The target is Saccharomyces cerevisiae protein LST7: MSSTVISLAHFCDKHGPRIISVTQSAEKGTLGEELLVPDYPTESYCESCLLQFPEESTRSMRCFIEDVPFITTQYSSIRYQLLNSIIKRAFSEETMIYDNMPFIFFDDLRGLNLVIGFKLYDENARGNERRYCFILTVDSRSHDDSMKMLSEHWNFIIGGFDKMIAYIKNIHKSEFLGKNKTVENNLETLNNNAFIGSYLRANKSKFGRNLVSLTDDKFLFVRIHKWNSFLLHTVMNENKLP

The starting antibody Fv, numbered sequentially along each chain: VH: QVELVQSGAEVKKPGESLKISCKGSGYPFTDYWIGWVRQAPGKGLEWMGIIYPGDSDTRYSPSFQGQVTISADKSISTAYLQWSSLKASDTAMYYCARQLHEFGWFDPWGQGTLVTVSS VL: DIALTQPASVSGSPGQSITISCTGTSSDVGMYRFVSWYQQHPGKAPKLMIYDVKKRPSGVSNRFSGSKSGNTASLTISGLQAEDEADYYCSSSTMSDTLVVFGGGTKLTVL

Computed backbone of the complex, before any changes:
């Protein structure tokens, strides 16, 4: 069981903070089947919370990098309470300004967490915005070991998250510009750091949208899975004993 | 402008059924939770449960699970709290309140419905 | 068991500042951004005074402020006025089936 995981979370209009996906590794040489969740707790997830793979019935994805299995699921039965506590803390931090500026928090309960938040425009959302973050969690034995790993990989992890966020923002922007020429004004508002999402809905829109819908990219979560698996594998290998 | 208006006070006997209502206006009713809160005479506030009228997702505090039924009719922007058999200990003020998200806070509150159960 | 502990009563004189505490149990990390405070006058419904620890809804005086340290949230009322005499309740989210919990309430008396 890996001490390091990568999560994608958002602030849902209905549910508040929710995990969309968790990428974890299993022991080298295994199939990692204990990390594949057999049941998906659909009652706790709405459309905006949903992890959506191209094949409709697929609830998880697995890949292998140098015989290490990496698995992405909507939740982790082993770490569910921990990760929910982490995202509640992350979306509660006043220093999260959703401008790709990273921040860190640590405590004995939640371990060491590196967070990068971002926003996407969505007219179906309260305040016309959806708030997201990527989180690297180090649930390691000691604070010193966690800080050493983070300091050694800081530029790599931040650069990795920045690349995925830029990809998501670019295909989201292309989708809206392709459908509506006036969307540019709304994107300008979203890019303004003074744009803080409203907790009240301005129009009658009913349904939230997930990242696949917001980007029109069926494979978006496959790309996120493979990228986060690569980031984790690199961090885990470079942090091995000398 | 955003309002929750509750049905009027009720005087009942033990064993009778009761359904009280909470009508929302001035906002998209199906896009927010409605929570129910009990306040016994001279006591504090107790969270009973919530409903999301958009899909009828309903959650109960363990203390009230099986004791009441929370429901909604989204076509008339109304939520309900219902007892099949009232007890004297159900005597309380019952508030509905809009709850902004699953872990959110309550704004606005209804004016309250006083339920008195006595023999 | 999830509980929020408030003092039963506090008092102050007009013009003073008072602080009401709300302490959660350490076994539940529910003292997050989702702490809110409610004012209730006798015979009236509660009114939201503070949300997300320290934010004020439109129409609430800046004399009301909120803060949090560890598992303890605080409501501070500055420039105490007679109409501030009321019951005050904190509320927080939890990770249990009891999604929201209220504190026991604090009666504020203005001397």
């Amino acid at each position: 069981m890996s001490s390091t995981v990568i999560s994608l979370a958002h602030f849902c209009d209905k549910h508040g903070p929710r995990i969309i996906s968790v990428t974890q590794s299993a022991e080298k040489g295994t199939l990692g089947e204990e990390l594949l969740v057999p049941d998906y707790p659909t009652e706790s997830y709405c459309e905006s919370c949903l992890l959506q793979f191209p094949e409709e019935s697929t609830r998880s994805m697995r890949c292998f990098i140098e015989d290490v299995p990496f698995i992405t699921t909507q939740y982790s039965s082993i770490r569910y309470q921990l990760l929910n506590s982490i995202i509640k803390r992350a979306f509660s931090e006043e220093t999260m300004i959703y401008d790709n500026m990273p921040f860190i928090f640590f405590d004995d309960l939640r371990g060491l967490n590196l967070v990068i938040g971002f926003k996407l425009y969505d007219e179906n959302a309260r305040g016309n915005e959806r708030r997201y973050c990527f989180i690297l969690t180090v649930d390691s034995r000691s604070h010193d070991d966690s800080m050493k790993m983070l300091s050694e990989h800081w530029n790599f992890i931040i650069g990795g998250f920045d690349k995925m966020i830029a990809y998501i923002k670019n295909i989201h922007k292309s989708e809206f510009l392709g459908k509506n020429k006036t969307v540019e004004n709304n994107l300008e508002t979203l890019n303004n750091n003074a744009f803080i999402g409203s907790y009240l809905r301005a129009n009658k829109s009913k349904f939230g949208r997930n990242l696949v819908s917001l980007t029109d990219d069926k494979f978006l979560f496959v790309r996120i899975h493979k990228w986060n698996s690569f980031l984790l594998h690199t961090v885990m290998n470079e942090n091995k004993l000398p | 402008q955003v309002e929750l208006v509750q049905s009027g006070a009720e005087v009942k006997k033990p064993g009778e059924s009761l359904k009280i209502s909470c009508k929302g206006s001035g906002y998209p009713f199906t896009d927010y939770w409605i929570g129910w809160v009990r306040q016994a005479p001279g006591k504090g506030l107790e969270w009973m449960g919530i409903i999301y009228p958009g899909d009828s997702d309903t959650r109960y505090s363990p203390s009230f699970q099986g004791q009441v039924t929370i429901s909604a009719d989204k076509s008339i922007s109304t939520a309900y709290l219902q007892w099949s058999s009232l007890k004297a200990s159900d005597t309380a003020m019952y508030y509905c309140a809009r709850q902004l998200h699953e872990f959110g806070w309550f704004d606005p509150w209804g004016q309250g419905t006083l339920v008195t159960v006595s023999s | 068991d999830i509980a929020l502990t408030q003092p039963a009563s506090v008092s102050g004189s007009p013009g003073q500042s008072i602080t009401i505490s709300c302490t959660g149990t350490s076994s539940d990390v529910g003292m997050y951004r989702f702490v809110s405070w409610y004012q209730q006058h006798p015979g009236k419904a509660p009114k939201l005074m503070i949300y997300d620890v320290k934010k004020r809804p439109s129409g609430v005086s800046n004399r009301f402020s909120g803060s949090k340290s560890g598992n303890t949230a605080s409501l501070t009322i500055s420039g105490l006025q007679a109409e501030d005499e009321a019951d005050y309740y904190c509320s927080s989210s939890t990770m249990s089936d009891t999604l929201v919990v209220f504190g026991g309430g604090t009666k504020l008396t203005v001397l």

All structures and binding outcomes here are computed, not measured.

## Variant 1

Light V29T changes a CDR-L1 residue with no lasting target contact, and light M95Q replaces a CDR-L3 methionine resting on target S85. The substitutions greatly reduce predicted affinity. No reliable pose emerges, so contacts cannot explain the loss. The starting design remains the parent.

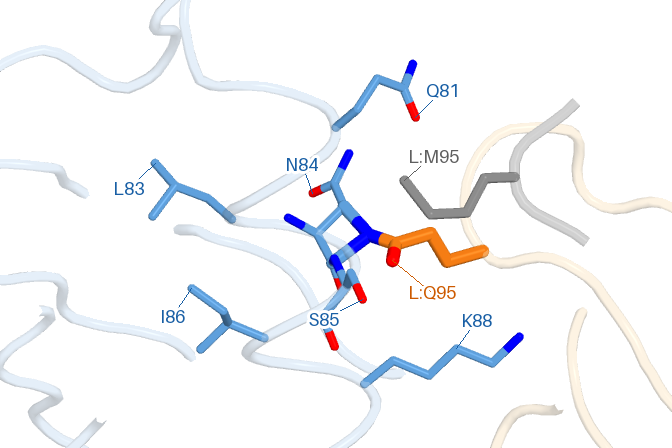
Light M95Q near target S85 and K88, with the old side chain gray, the new one orange and target residues blue. Only one of the repeated predictions is pictured each time, with dashes for its possible hydrogen bonds; the text goes by what most predictions agree on, which may be fewer bonds.

## Variant 2

Light R33N accompanies light M95D. R33, in CDR-L1, touches target S92 and makes a backbone hydrogen bond to it; M95 meets target S85. If both are introduced, the predicted verdict is a large improvement, making this the parent.

Light N33 keeps those contacts and adds a hydrogen bond to the S92 backbone. Light D95 forms salt bridges with target K88 and R110. An acid plausibly suits this basic patch, though either edit could drive the gain.

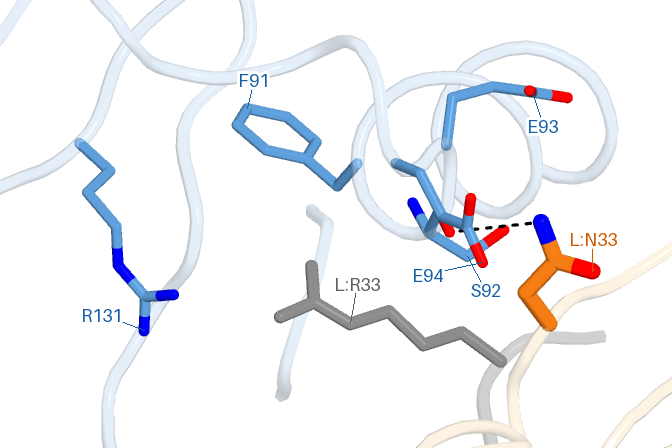
Light R33N beside target S92 and E93.

## Variant 3

Heavy E102K reverses a CDR-H3 charge: E102 pairs with target R18, touches H15 and bonds backbone to backbone with K14. Light N33R restores arginine beside target S92. Here is the call: predicted binding is sharply down.

The pose is too uncertain to read, but repulsion between the lysine and target R18 may contribute.

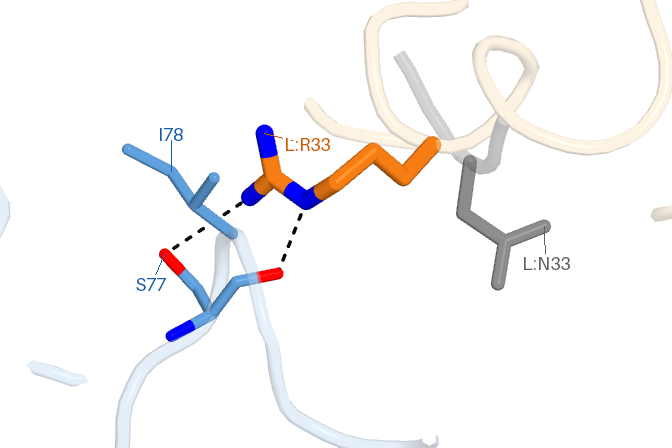
Light N33R near target S77 and I78, with the parent overlaid on the new pose.

## Variant 4

Heavy H101F alters a CDR-H3 ring lying against target F11 and G16. Light T94W changes a CDR-L3 residue whose backbone bonds to target K88. The substitutions reduce modelled affinity.

Heavy F101 keeps both neighbours, while light W94 loses the bond and only grazes K88. Tryptophan may fit poorly, but the edits are not separated.

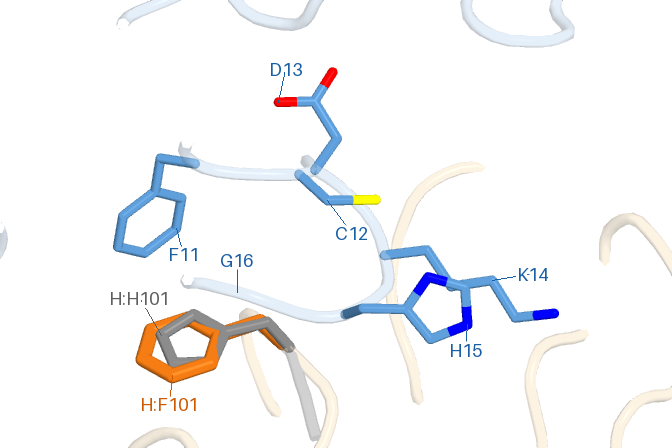
Heavy H101F against target F11 and G16.

## Variant 5

Light N33Y and T94Y replace residues hydrogen-bonded to target S92 and K88, respectively. If both are introduced, the expected verdict is slight impairment.

The pose shifts. Light Y94 retains the backbone bond; light Y33 lies across target K88, R89 and S92 and bonds to R110. These contacts may not repay the lost S92 hydrogen bonds.

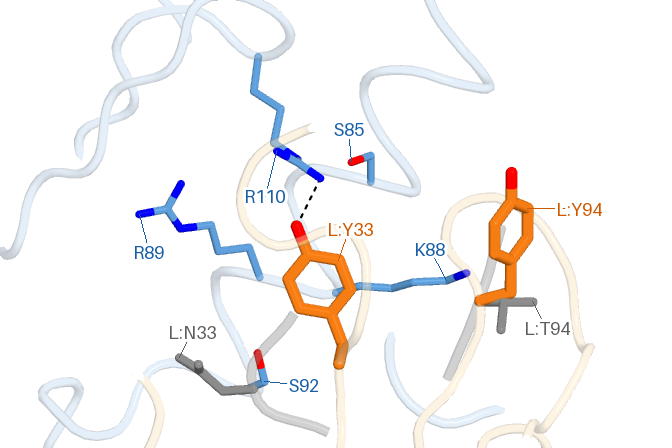
Light N33Y and T94Y near target K88, S92 and R110, with the parent overlaid on the new pose.

## Variant 6

Heavy L100W enlarges a CDR-H3 residue whose backbone bonds to target R126. The call: predicted binding is slightly up, and W100 joins the parent. The same bond persists, so the contacts leave the gain unexplained.

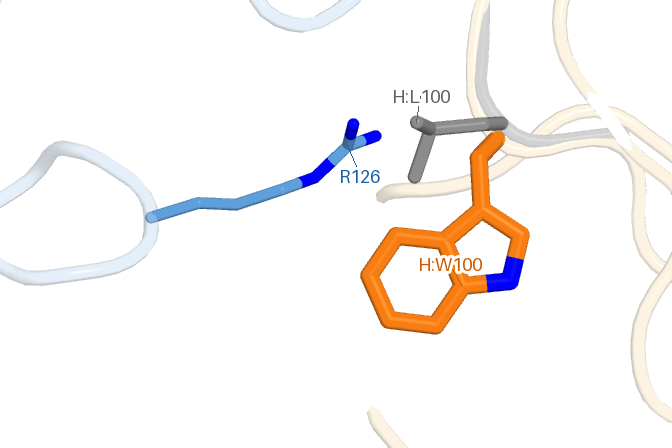
Heavy L100W beside target R126.

## Variant 7

Light F34H changes a CDR-L1 ring nestled among target F11, P17, K88 and S92. The substitution reduces predicted affinity.

Histidine only brushes K88 and S92, and light N33 and T94 lose their backbone bonds. The smaller, more polar ring probably fills this space less well.

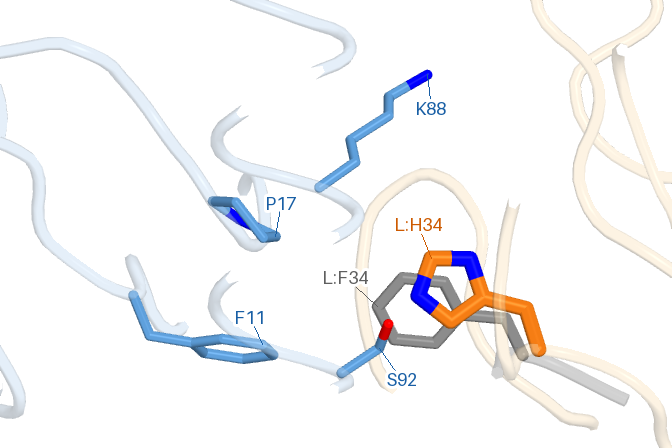
Light F34H among target F11, P17, K88 and S92.

## Variant 8

Light F34R swaps that same ring for a flexible, positive side chain. If it is introduced, the computed verdict is severe impairment.

Of the ring's target contacts, only S92 survives. Arginine likely lacks the shape for this surface, and its charge may be unwelcome near target K88.

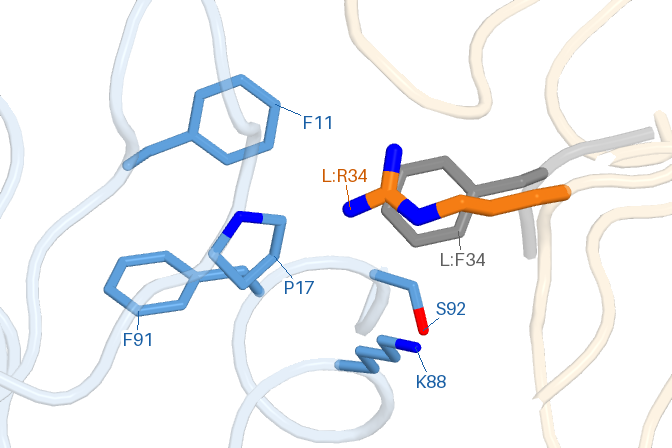
Light F34R near target K88 and S92.

## Variant 9

Heavy D55Q neutralizes a CDR-H2 acid that forms a salt bridge with target K14. Here the call is that modelled binding is down.

Glutamine hydrogen-bonds to K14 and touches both it and target F207, apparently a poor exchange for the charge pair.

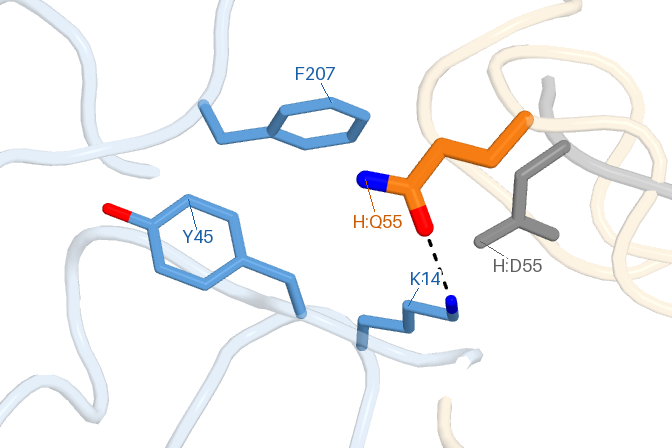
Heavy D55Q near target K14 and F207.

## Variant 10

Light F34Y adds a hydroxyl to the ring contacting target F11, P17, K88 and S92. The substitution slightly enhances predicted affinity and is carried forward.

Tyrosine gives up F11 and P17 but stays against K88 and S92 and hydrogen-bonds to the K88 backbone. Keeping a ring firmly on K88 while adding this bond probably sets it apart from histidine and arginine.

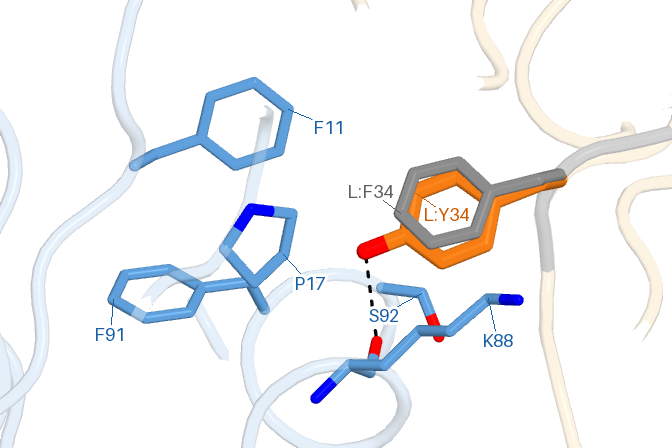
Light F34Y beside target K88 and S92.

## Variant 11

Heavy Y32E replaces a CDR-H1 ring leaning on target R126, and heavy H101D replaces the histidine against target F11 and G16. If both are introduced, the predicted verdict is major impairment.

Heavy E32 pairs with R126 and D101 keeps its neighbours, but heavy D31 and E102 lose backbone bonds to the target. Burying an acid against target F11 may be costly, as may removing the tyrosine.

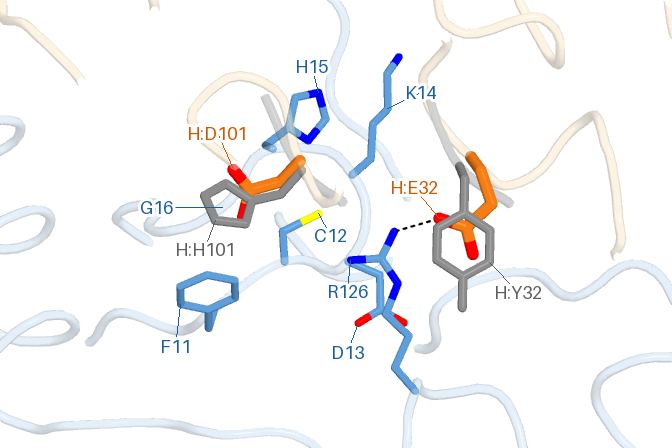
Heavy H101D and Y32E near target F11, G16 and R126.

## Variant 12

Heavy P28E changes a CDR-H1 proline with no stable partner, while heavy W100S shrinks the residue bonded to target R126. The call: expected binding is essentially flat, and the parent stays.

Heavy E28 gains a salt bridge with target K206. Heavy S100 keeps the R126 bond, which needs only its backbone. The effects may be small or may cancel.

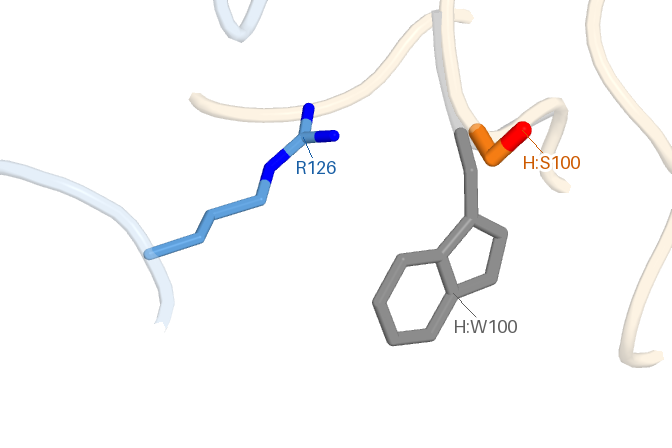
Heavy W100S beside target R126.

## Variant 13

Heavy P28W and W100Q revisit the unengaged proline and the partner of target R126. The substitutions are roughly neutral for predicted affinity and are not kept.

Heavy W28 spreads along target L200 through S205, and heavy Q100 preserves the backbone bond. Covering more surface here brings no evident net benefit.

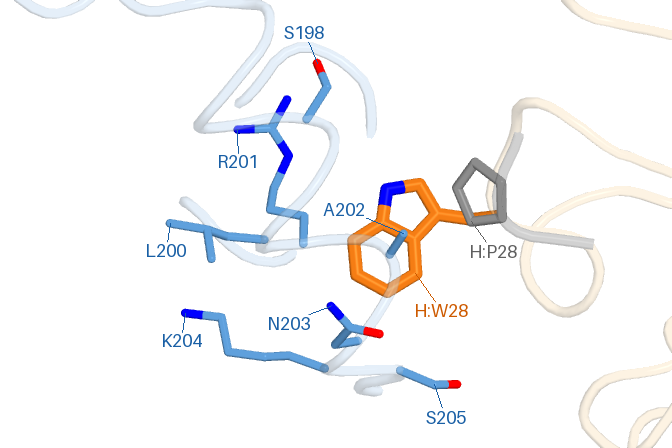
Heavy P28W along target L200 through S205.

## Variant 14

Heavy W100P puts proline at the backbone contact with target R126, and light S93Y enlarges a CDR-L3 residue that scarcely reaches target K88. If both are introduced, the computed verdict is little change, so the parent stands.

The R126 bond holds. Light Y93 rests on K88 and hydrogen-bonds to it, perhaps offsetting the links to K88 that light T94 and D95 lose.

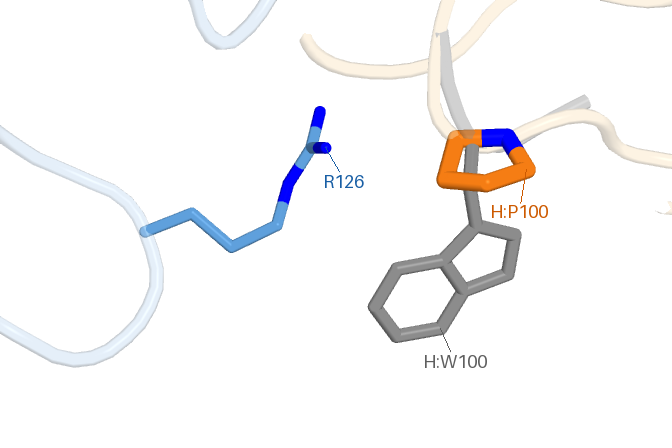
Heavy W100P beside target R126.

## The resulting design

The best design, predicted to bind far better than the start, carries heavy L100W and light R33N, F34Y and M95D: VH: QVELVQSGAEVKKPGESLKISCKGSGYPFTDYWIGWVRQAPGKGLEWMGIIYPGDSDTRYSPSFQGQVTISADKSISTAYLQWSSLKASDTAMYYCARQWHEFGWFDPWGQGTLVTVSS VL: DIALTQPASVSGSPGQSITISCTGTSSDVGMYNYVSWYQQHPGKAPKLMIYDVKKRPSGVSNRFSGSKSGNTASLTISGLQAEDEADYYCSSSTDSDTLVVFGGGTKLTVL

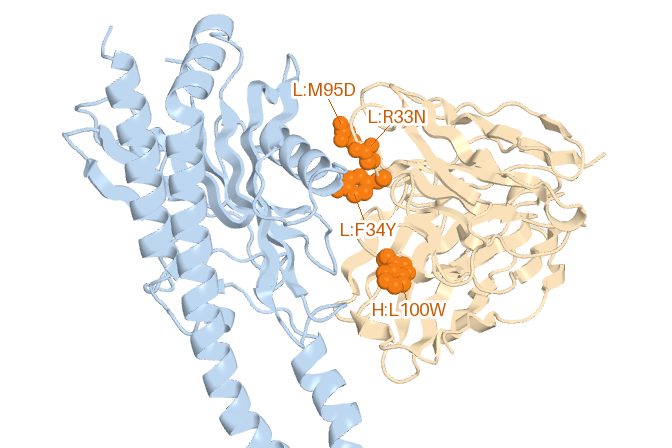
The whole final complex, with the target pale blue, the binder pale orange and side chains changed from the start as orange spheres.

On the heavy chain, the predictions favor acids facing basic target residues: D55 and D57 at K14, alongside the heavy W33 and Y52 rings, and E102 at R18. They also favor keeping heavy Y32 and H101, although these, like E102, change only in paired edits. Heavy position 100 reaches target R126 through its backbone and appears tolerant, while extra contacts from heavy position 28 show no clear reward.

On the light chain, the predictions favor tyrosine or phenylalanine at 34 against target K88 and S92, together with the pairing of asparagine at 33 for hydrogen bonds to S92 and aspartate at 95 near K88. They disfavor histidine or arginine at light 34, neutralizing heavy D55 and, less certainly, bulky rings at light 94, an acid at heavy 101 or a positive charge at heavy 102.